User: The target is a bacterial ubiquinone biosynthesis O-methyltransferase: MNFLNYKTIDYPDIIIDETPIAETFDIILAEQVWEHLKYPRRGAVNCLKMLNPGGYLMITTPFLVRRHPHPTDCTRWTDEGLKYFLEDAGFPLENISVGSWGNLGAVISNLTQWVEYDRSHNAVHPLTNDPLFPIAVWALAKKA

The starting nanobody, numbered sequentially, is: EVQLVESGGGLVQAGGSLRLSCVASGITDGLIAMAWYRQPPGNERDWVATIFQDYTIYADSVKGRFTVSRDNAKNTLYLQMNSLEPEDTATYYCWDLLNQIWGQGTLVTVSS

Predicted structure:
Amino acid sequence: MNFLNYKTIDYPDIIIDETPIAETFDIILAEQVWEHLKYPRRGAVNCLKMLNPGGYLMITTPFLVRRHPHPTDCTRWTDEGLKYFLEDAGFPLENISVGSWGNLGAVISNLTQWVEYDRSHNAVHPLTNDPLFPIAVWALAKKA
Amino acid sequence: EVQLVESGGGLVQAGGSLRLSCVASGITDGLIAMAWYRQPPGNERDWVATIFQDYTIYADSVKGRFTVSRDNAKNTLYLQMNSLEPEDTATYYCWDLLNQIWGQGTLVTVSS
């Protein structure tokens, strides 16, 4: 088996809802990008076009976190909302897995301090997950 | 600066088992997006498995024989390799997808 091609999308270096990359990939990783997109459905459709058949889109994005424009902060999803958002963009529903990360303590901490999403994930988040209080949601979506 | 160090490689008979470790140090993101690759002698690196949050996906050639796990308290990624075949002989690398950092690799040799 040959090398599996990865692409990491970092906002604003790559504005995926405007211009897709001509290349295709086996995995696209977009961590904490989606809340900043003005047109996230266009972004999801572009990611689908950029995947090889059987490829994966991997998303993380905030939910119960205060606004953080950079310079925009547009959309928040529950994990269930993210599932149907990706289906609407063209991923088969049976190929979409979603979940969440957070708890009430993490939500309250993030109201007073701004540290939890800056890649120190384990430093602020207790290991206990309570799906009623997600600070972030994630999705794994496979192209048919 | 994230650093990854693989260990647990060695010489093993066909049909045997090994467990590889990849210890992360420095500033980490909790190992939420990690992968194992392998480079057979004289060949390019091949994808083995990826762990993303609570999900693991495997290359077809290793499904059912290899298992990835993670211990966040120890900042360690594991690859349990069972039913090893000579074709599994390679240098095995861990890869942090978010930080785009490779480990130095650990050699696994599977003899007939």

All structures and binding outcomes here are computed, not measured.

The first round is A33M+T50H. Binder A33 grazes target L29, and T50 hydrogen-bonds to target Y6. Is this variant worth pursuing?

Advisor: No, it is predicted to bind worse than the starting design, which remains the reference. No reliable pose emerges; both larger side chains may crowd the interface.

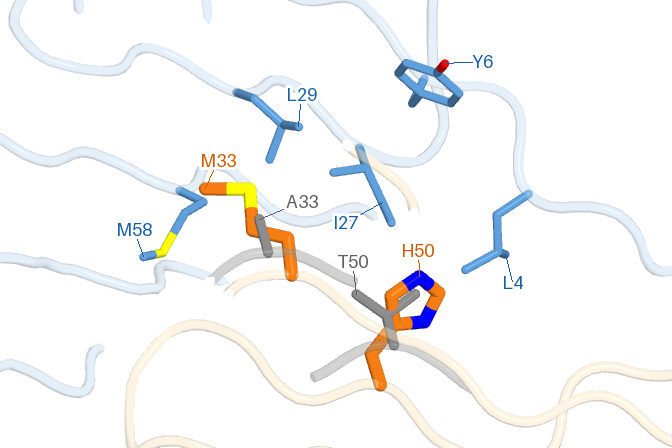
A33M+T50H near target Y6 and L29, with old side chains gray, new ones orange and target residues blue. These views use one predicted model apiece and draw its polar contacts as dashes; a bond that most other predictions lack is treated as absent in the text.

User: D29, in CDR1, brushes target R119. Would D29T be a stronger or weaker candidate?

Advisor: Neither; predicted binding is about equal, so the reference stands. Threonine also just brushes R119, suggesting that the charge matters little.

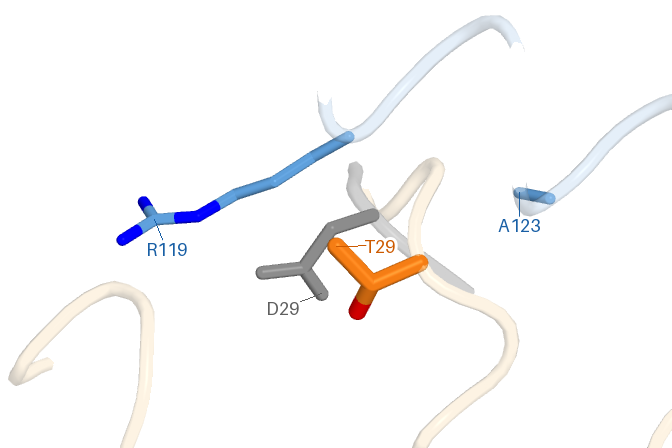
D29T near target R119 and A123.

User: F52, in CDR2, packs against target L29, M58, T60 and W138, while N99 in CDR3 has no steady partner. Does F52I+N99D do anything to binding?

Advisor: Yes, it greatly weakens predicted binding and leaves the pose uncertain. Branched isoleucine may fit this largely hydrophobic patch poorly, though the substitutions are not separated.

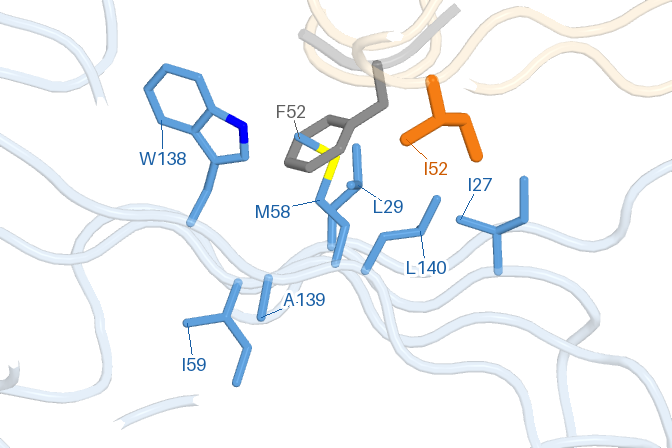
F52I near target L29, M58 and W138.

User: D29E+F52Y+L97E changes binder 29 and 52 again, plus CDR3's L97, which rests on target Y6. Is it worth pursuing?

Advisor: No, modelled binding is far worse, with no dependable pose. Putting a charge against the Y6 ring could be costly, but no single substitution can be blamed.

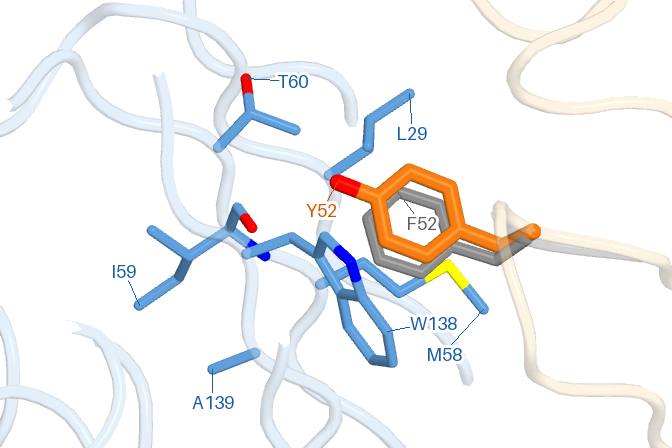
F52Y, overlaid on the earlier pose, near target L29, M58 and T60.

User: Y55, in CDR2, lies against target S97, W138 and L140. Is Y55A stronger or weaker?

Advisor: Stronger, by prediction, and it becomes the reference. Alanine keeps W138 and L140 as the pose shifts. Framework Y37 gains a hydrogen bond to target F3's backbone, and W47 trades target L4 for N2. Removing the bulky ring probably lets the nanobody settle better.

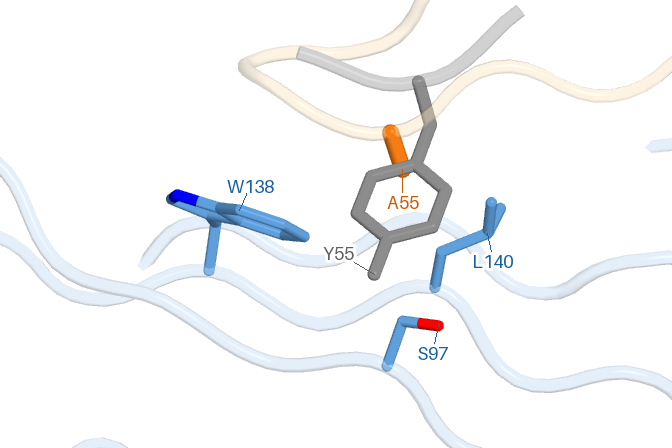
Y55A near target S97, W138 and L140.

User: Binder D54 touches target W138, W95 touches Y6, and L98 touches L29 and E31. Does D54Y+W95Y+L98F affect binding?

Advisor: Yes, it weakens predicted binding. Y54 adds target W101, but Y95 loses Y6 and F98 moves to R119. The shifted pose pulls binder F52 off target I59, T60 and W138, which may outweigh the gains.

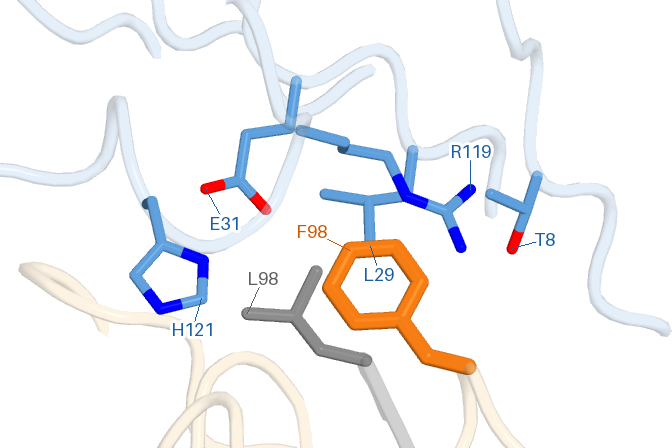
L98F near target L29, E31 and R119.

User: F52 now packs against target L29, M58, I59, T60, W138 and L140, and neighboring Q53 against W138. Is F52P+Q53I worth pursuing?

Advisor: No, it is expected to bind far worse, and no convincing pose forms. Proline removes the ring's broad contact and may distort CDR2, though Q53I could contribute.

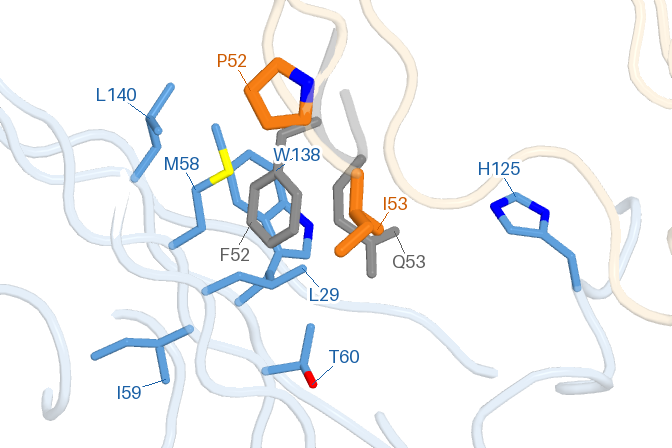
F52P+Q53I, overlaid on the earlier pose, near target M58, T60 and W138.

User: A55G+L98V trims the binder residues touching target W138 and L140, and L29 and E31, respectively. Stronger or weaker?

Advisor: Weaker, the predictions suggest. The nanobody sits differently, with G55 grazing target Y56 and V98 against W138. The lost carbons may have helped hold the previous pose.

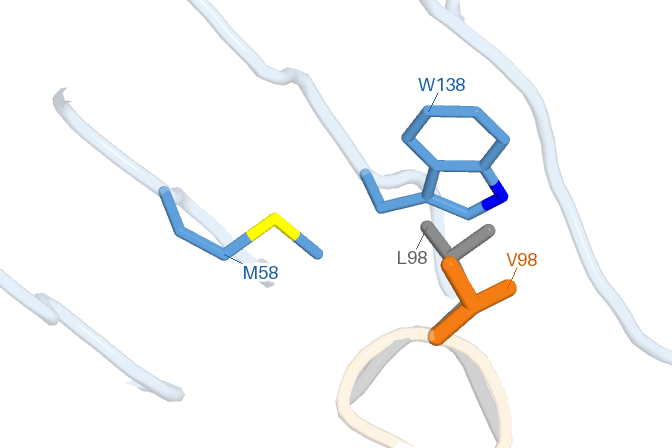
L98V, with the old binder overlaid on the new pose, near target M58 and W138.

User: F52L+W95Q replaces the binder's rings at the target's M58 patch and at Y6. Does it change binding?

Advisor: Not really; it is predicted to be neutral, and the reference stays. L52 contacts target I27, M58 and L140, Q95 lacks a steady partner, and some framework contacts go. Binder A55 gains target Y56 in the shifted pose, but the contacts do not clearly explain the tie.

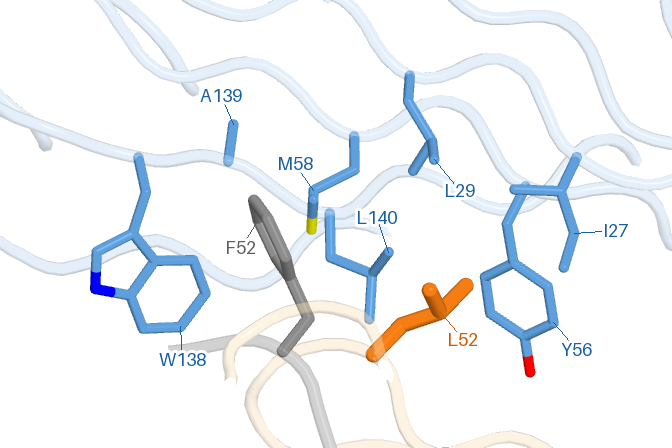
F52L near target I27, M58 and L140.

User: In CDR2, D54 meets target W138 and I57 meets Y56. Is D54V+I57F worth pursuing?

Advisor: No, computed binding is far worse, without a trustworthy pose. Valine may strain the loop, or phenylalanine may crowd target Y56.

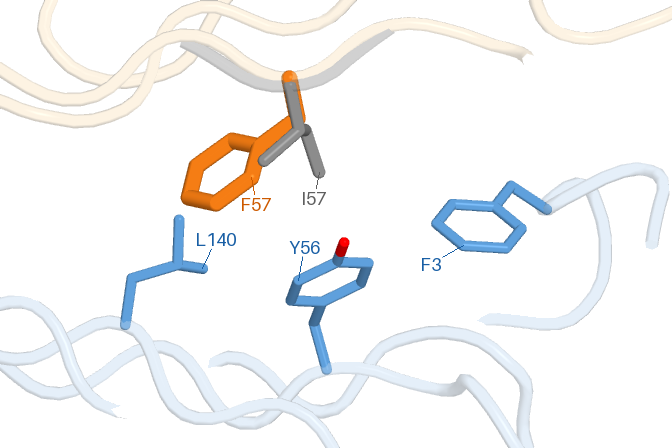
I57F, overlaid on the earlier pose, near target F3, Y56 and L140.

User: F52M+D54T+L98I alters the binder's contacts with the target's M58 patch, W138, and L29 and E31. Stronger or weaker?

Advisor: Much weaker in the model, with no settled pose. Threonine and isoleucine branch near the backbone and methionine is flexible, so shape may be responsible.

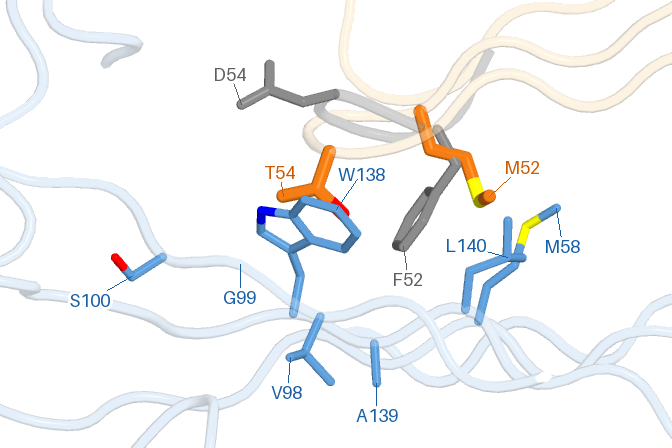
F52M+D54T, overlaid on the earlier pose, near target M58, W138 and L140.

User: D54Y+W95G+L98G revisits the binder residues touching target W138, Y6, and L29 and E31. Does it affect binding?

Advisor: Yes, predicted binding weakens. The pose shifts and Y54 reaches target T60, W101 and W138, but G95 loses Y6 and G98 only skims it. Stripping two hydrophobic CDR3 side chains probably costs more than tyrosine adds.

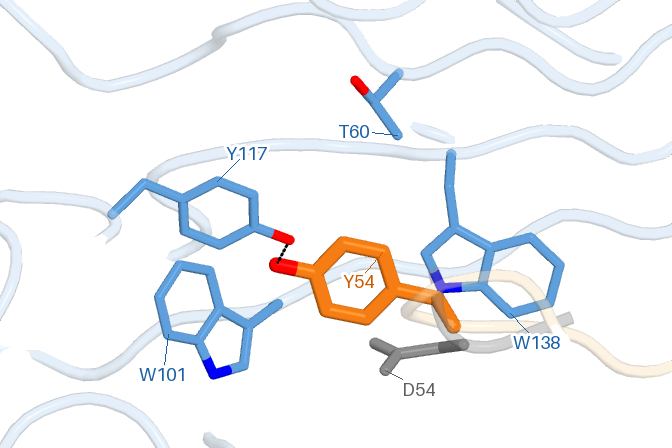
D54Y, with the old binder overlaid on the new pose, near target T60, W101 and W138.

User: F52 covers the target's M58 patch, D54 touches W138, and N99 has no steady contact. Is F52Y+D54G+N99D worth pursuing?

Advisor: Yes, it is predicted to bind better and becomes the reference. Y52 packs against target L29, E31, M58 and I59, hydrogen-bonding to E31, T60 and the backbone of I59 and T60. Binder Q53 also bonds to T60, while G54 grazes W138 and D99 stays free.

The hydroxyl plausibly satisfies polar groups beside the hydrophobic patch. It is not isolated, though, and F52Y's result alongside D29E+L97E shows that context matters.

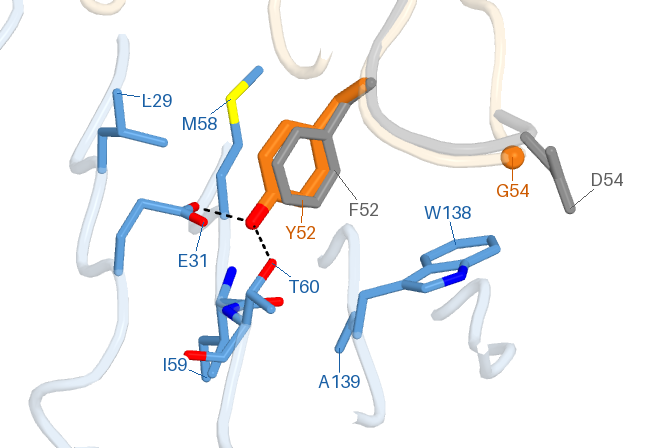
F52Y+D54G near target E31, M58, T60 and W138.

User: Y52 holds those hydrogen bonds, Q53 bonds to target T60, and G54 grazes W138. Is Y52W+Q53M+G54D stronger or weaker?

Advisor: Weaker, as modelled. W52 packs broadly, and M53 and D54 both touch target W138, but the hydrogen bonds from 52 and 53 vanish. Hydrophobic bulk apparently cannot replace them.

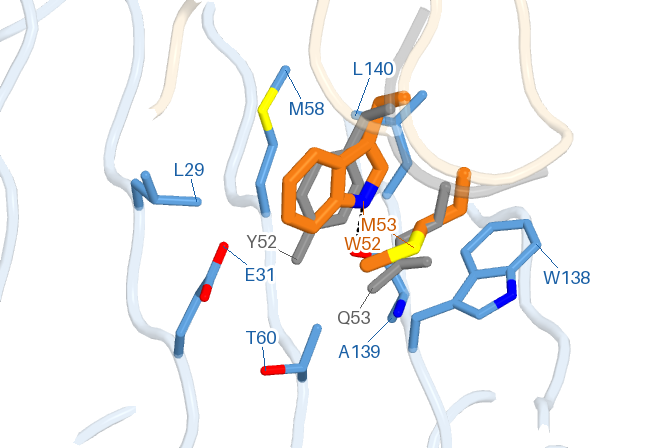
Y52W+Q53M near target E31, T60 and W138.

User: Does Y52V+Q53Y+G54K, at the same binder positions facing target E31, T60 and W138, affect binding?

Advisor: Yes, predicted binding falls sharply. V52 retains only target M58, Y53 packs against T60, W101 and W138, and K54 finds no steady partner. Losing both packing and hydrogen bonds at 52 probably outweighs the gains.

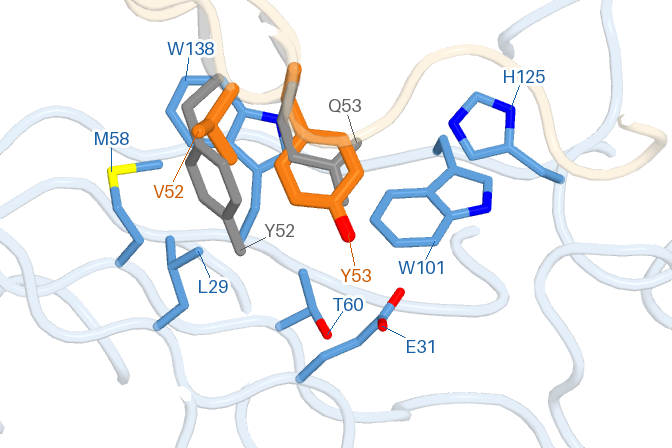
Y52V+Q53Y near target M58, T60 and W101.

User: Y52W+Q53M replaces both binder residues bonding to target T60 but keeps G54. Is it worth pursuing?

Advisor: No, it is expected to bind worse. Both new side chains pack against T60 without hydrogen bonds, and new CDR1 contacts with target Y117 and R119 do not compensate. So this pair is unfavorable even without G54D.

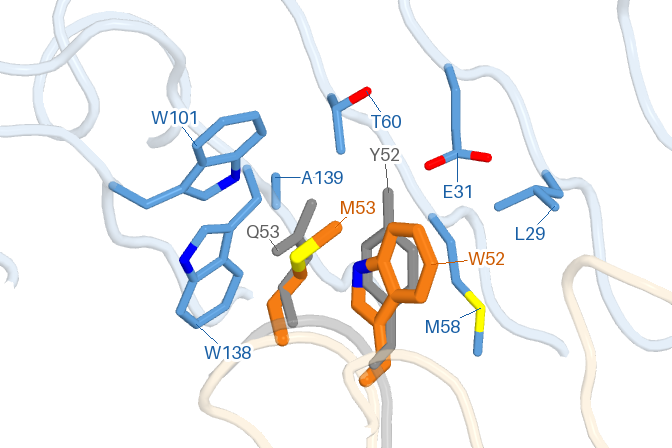
Y52W+Q53M near target E31, M58 and T60.

User: G54 grazes target W138, and Q100 in CDR3 rests on Y6. Is G54D+Q100R stronger or weaker?

Advisor: Stronger, by prediction, making it the reference. D54 packs against W138 again. R100 keeps the Y6 contact and hydrogen-bonds to its backbone, while binder W95 gains a hydrogen bond to Y6 and L97 packs against it. A closer grip on Y6 may explain the gain, though either substitution could contribute.

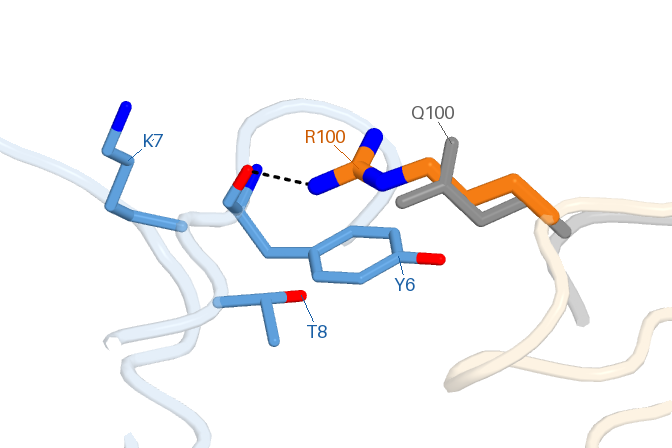
Q100R near target Y6, K7 and T8.

User: Which design is best overall, and what does this target want?

Advisor: The best carries F52Y+Y55A+N99D+Q100R and is predicted to bind far better than the start, with a confidently modelled interface: EVQLVESGGGLVQAGGSLRLSCVASGITDGLIAMAWYRQPPGNERDWVATIYQDATIYADSVKGRFTVSRDNAKNTLYLQMNSLEPEDTATYYCWDLLDRIWGQGTLVTVSS

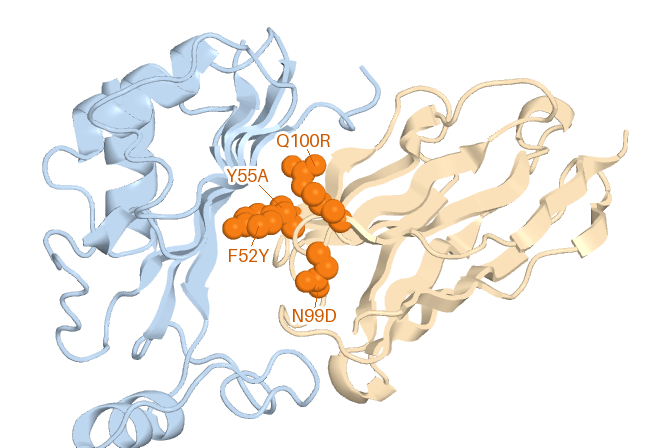
The final complex, with the target pale blue, the binder pale orange and changed side chains as orange spheres.

The predictions favor tyrosine at binder 52, packing against target L29 and M58 while hydrogen-bonding around E31 and T60, supported by polar Q53. They favor small alanine at 55 against target W138 and L140, the only improving substitution tested alone. Binder D54 and I57 cover target W138 and Y56.

In CDR3, the favored arrangement surrounds target Y6 with aromatic W95, hydrophobic L97 and hydrogen-bonding R100, with L98 on target L29. Framework Y37, W47 and W102 hold target N2 to L4.

The predictions argue against tyrosine at 55 and against trading the hydrogen bonds at 52 and 53 for hydrophobic bulk. More tentatively, since these come from combined substitutions, they disfavor proline or beta-branched residues at 52, charge at 97, replacing L98, and extra bulk at 33, 50 or 57.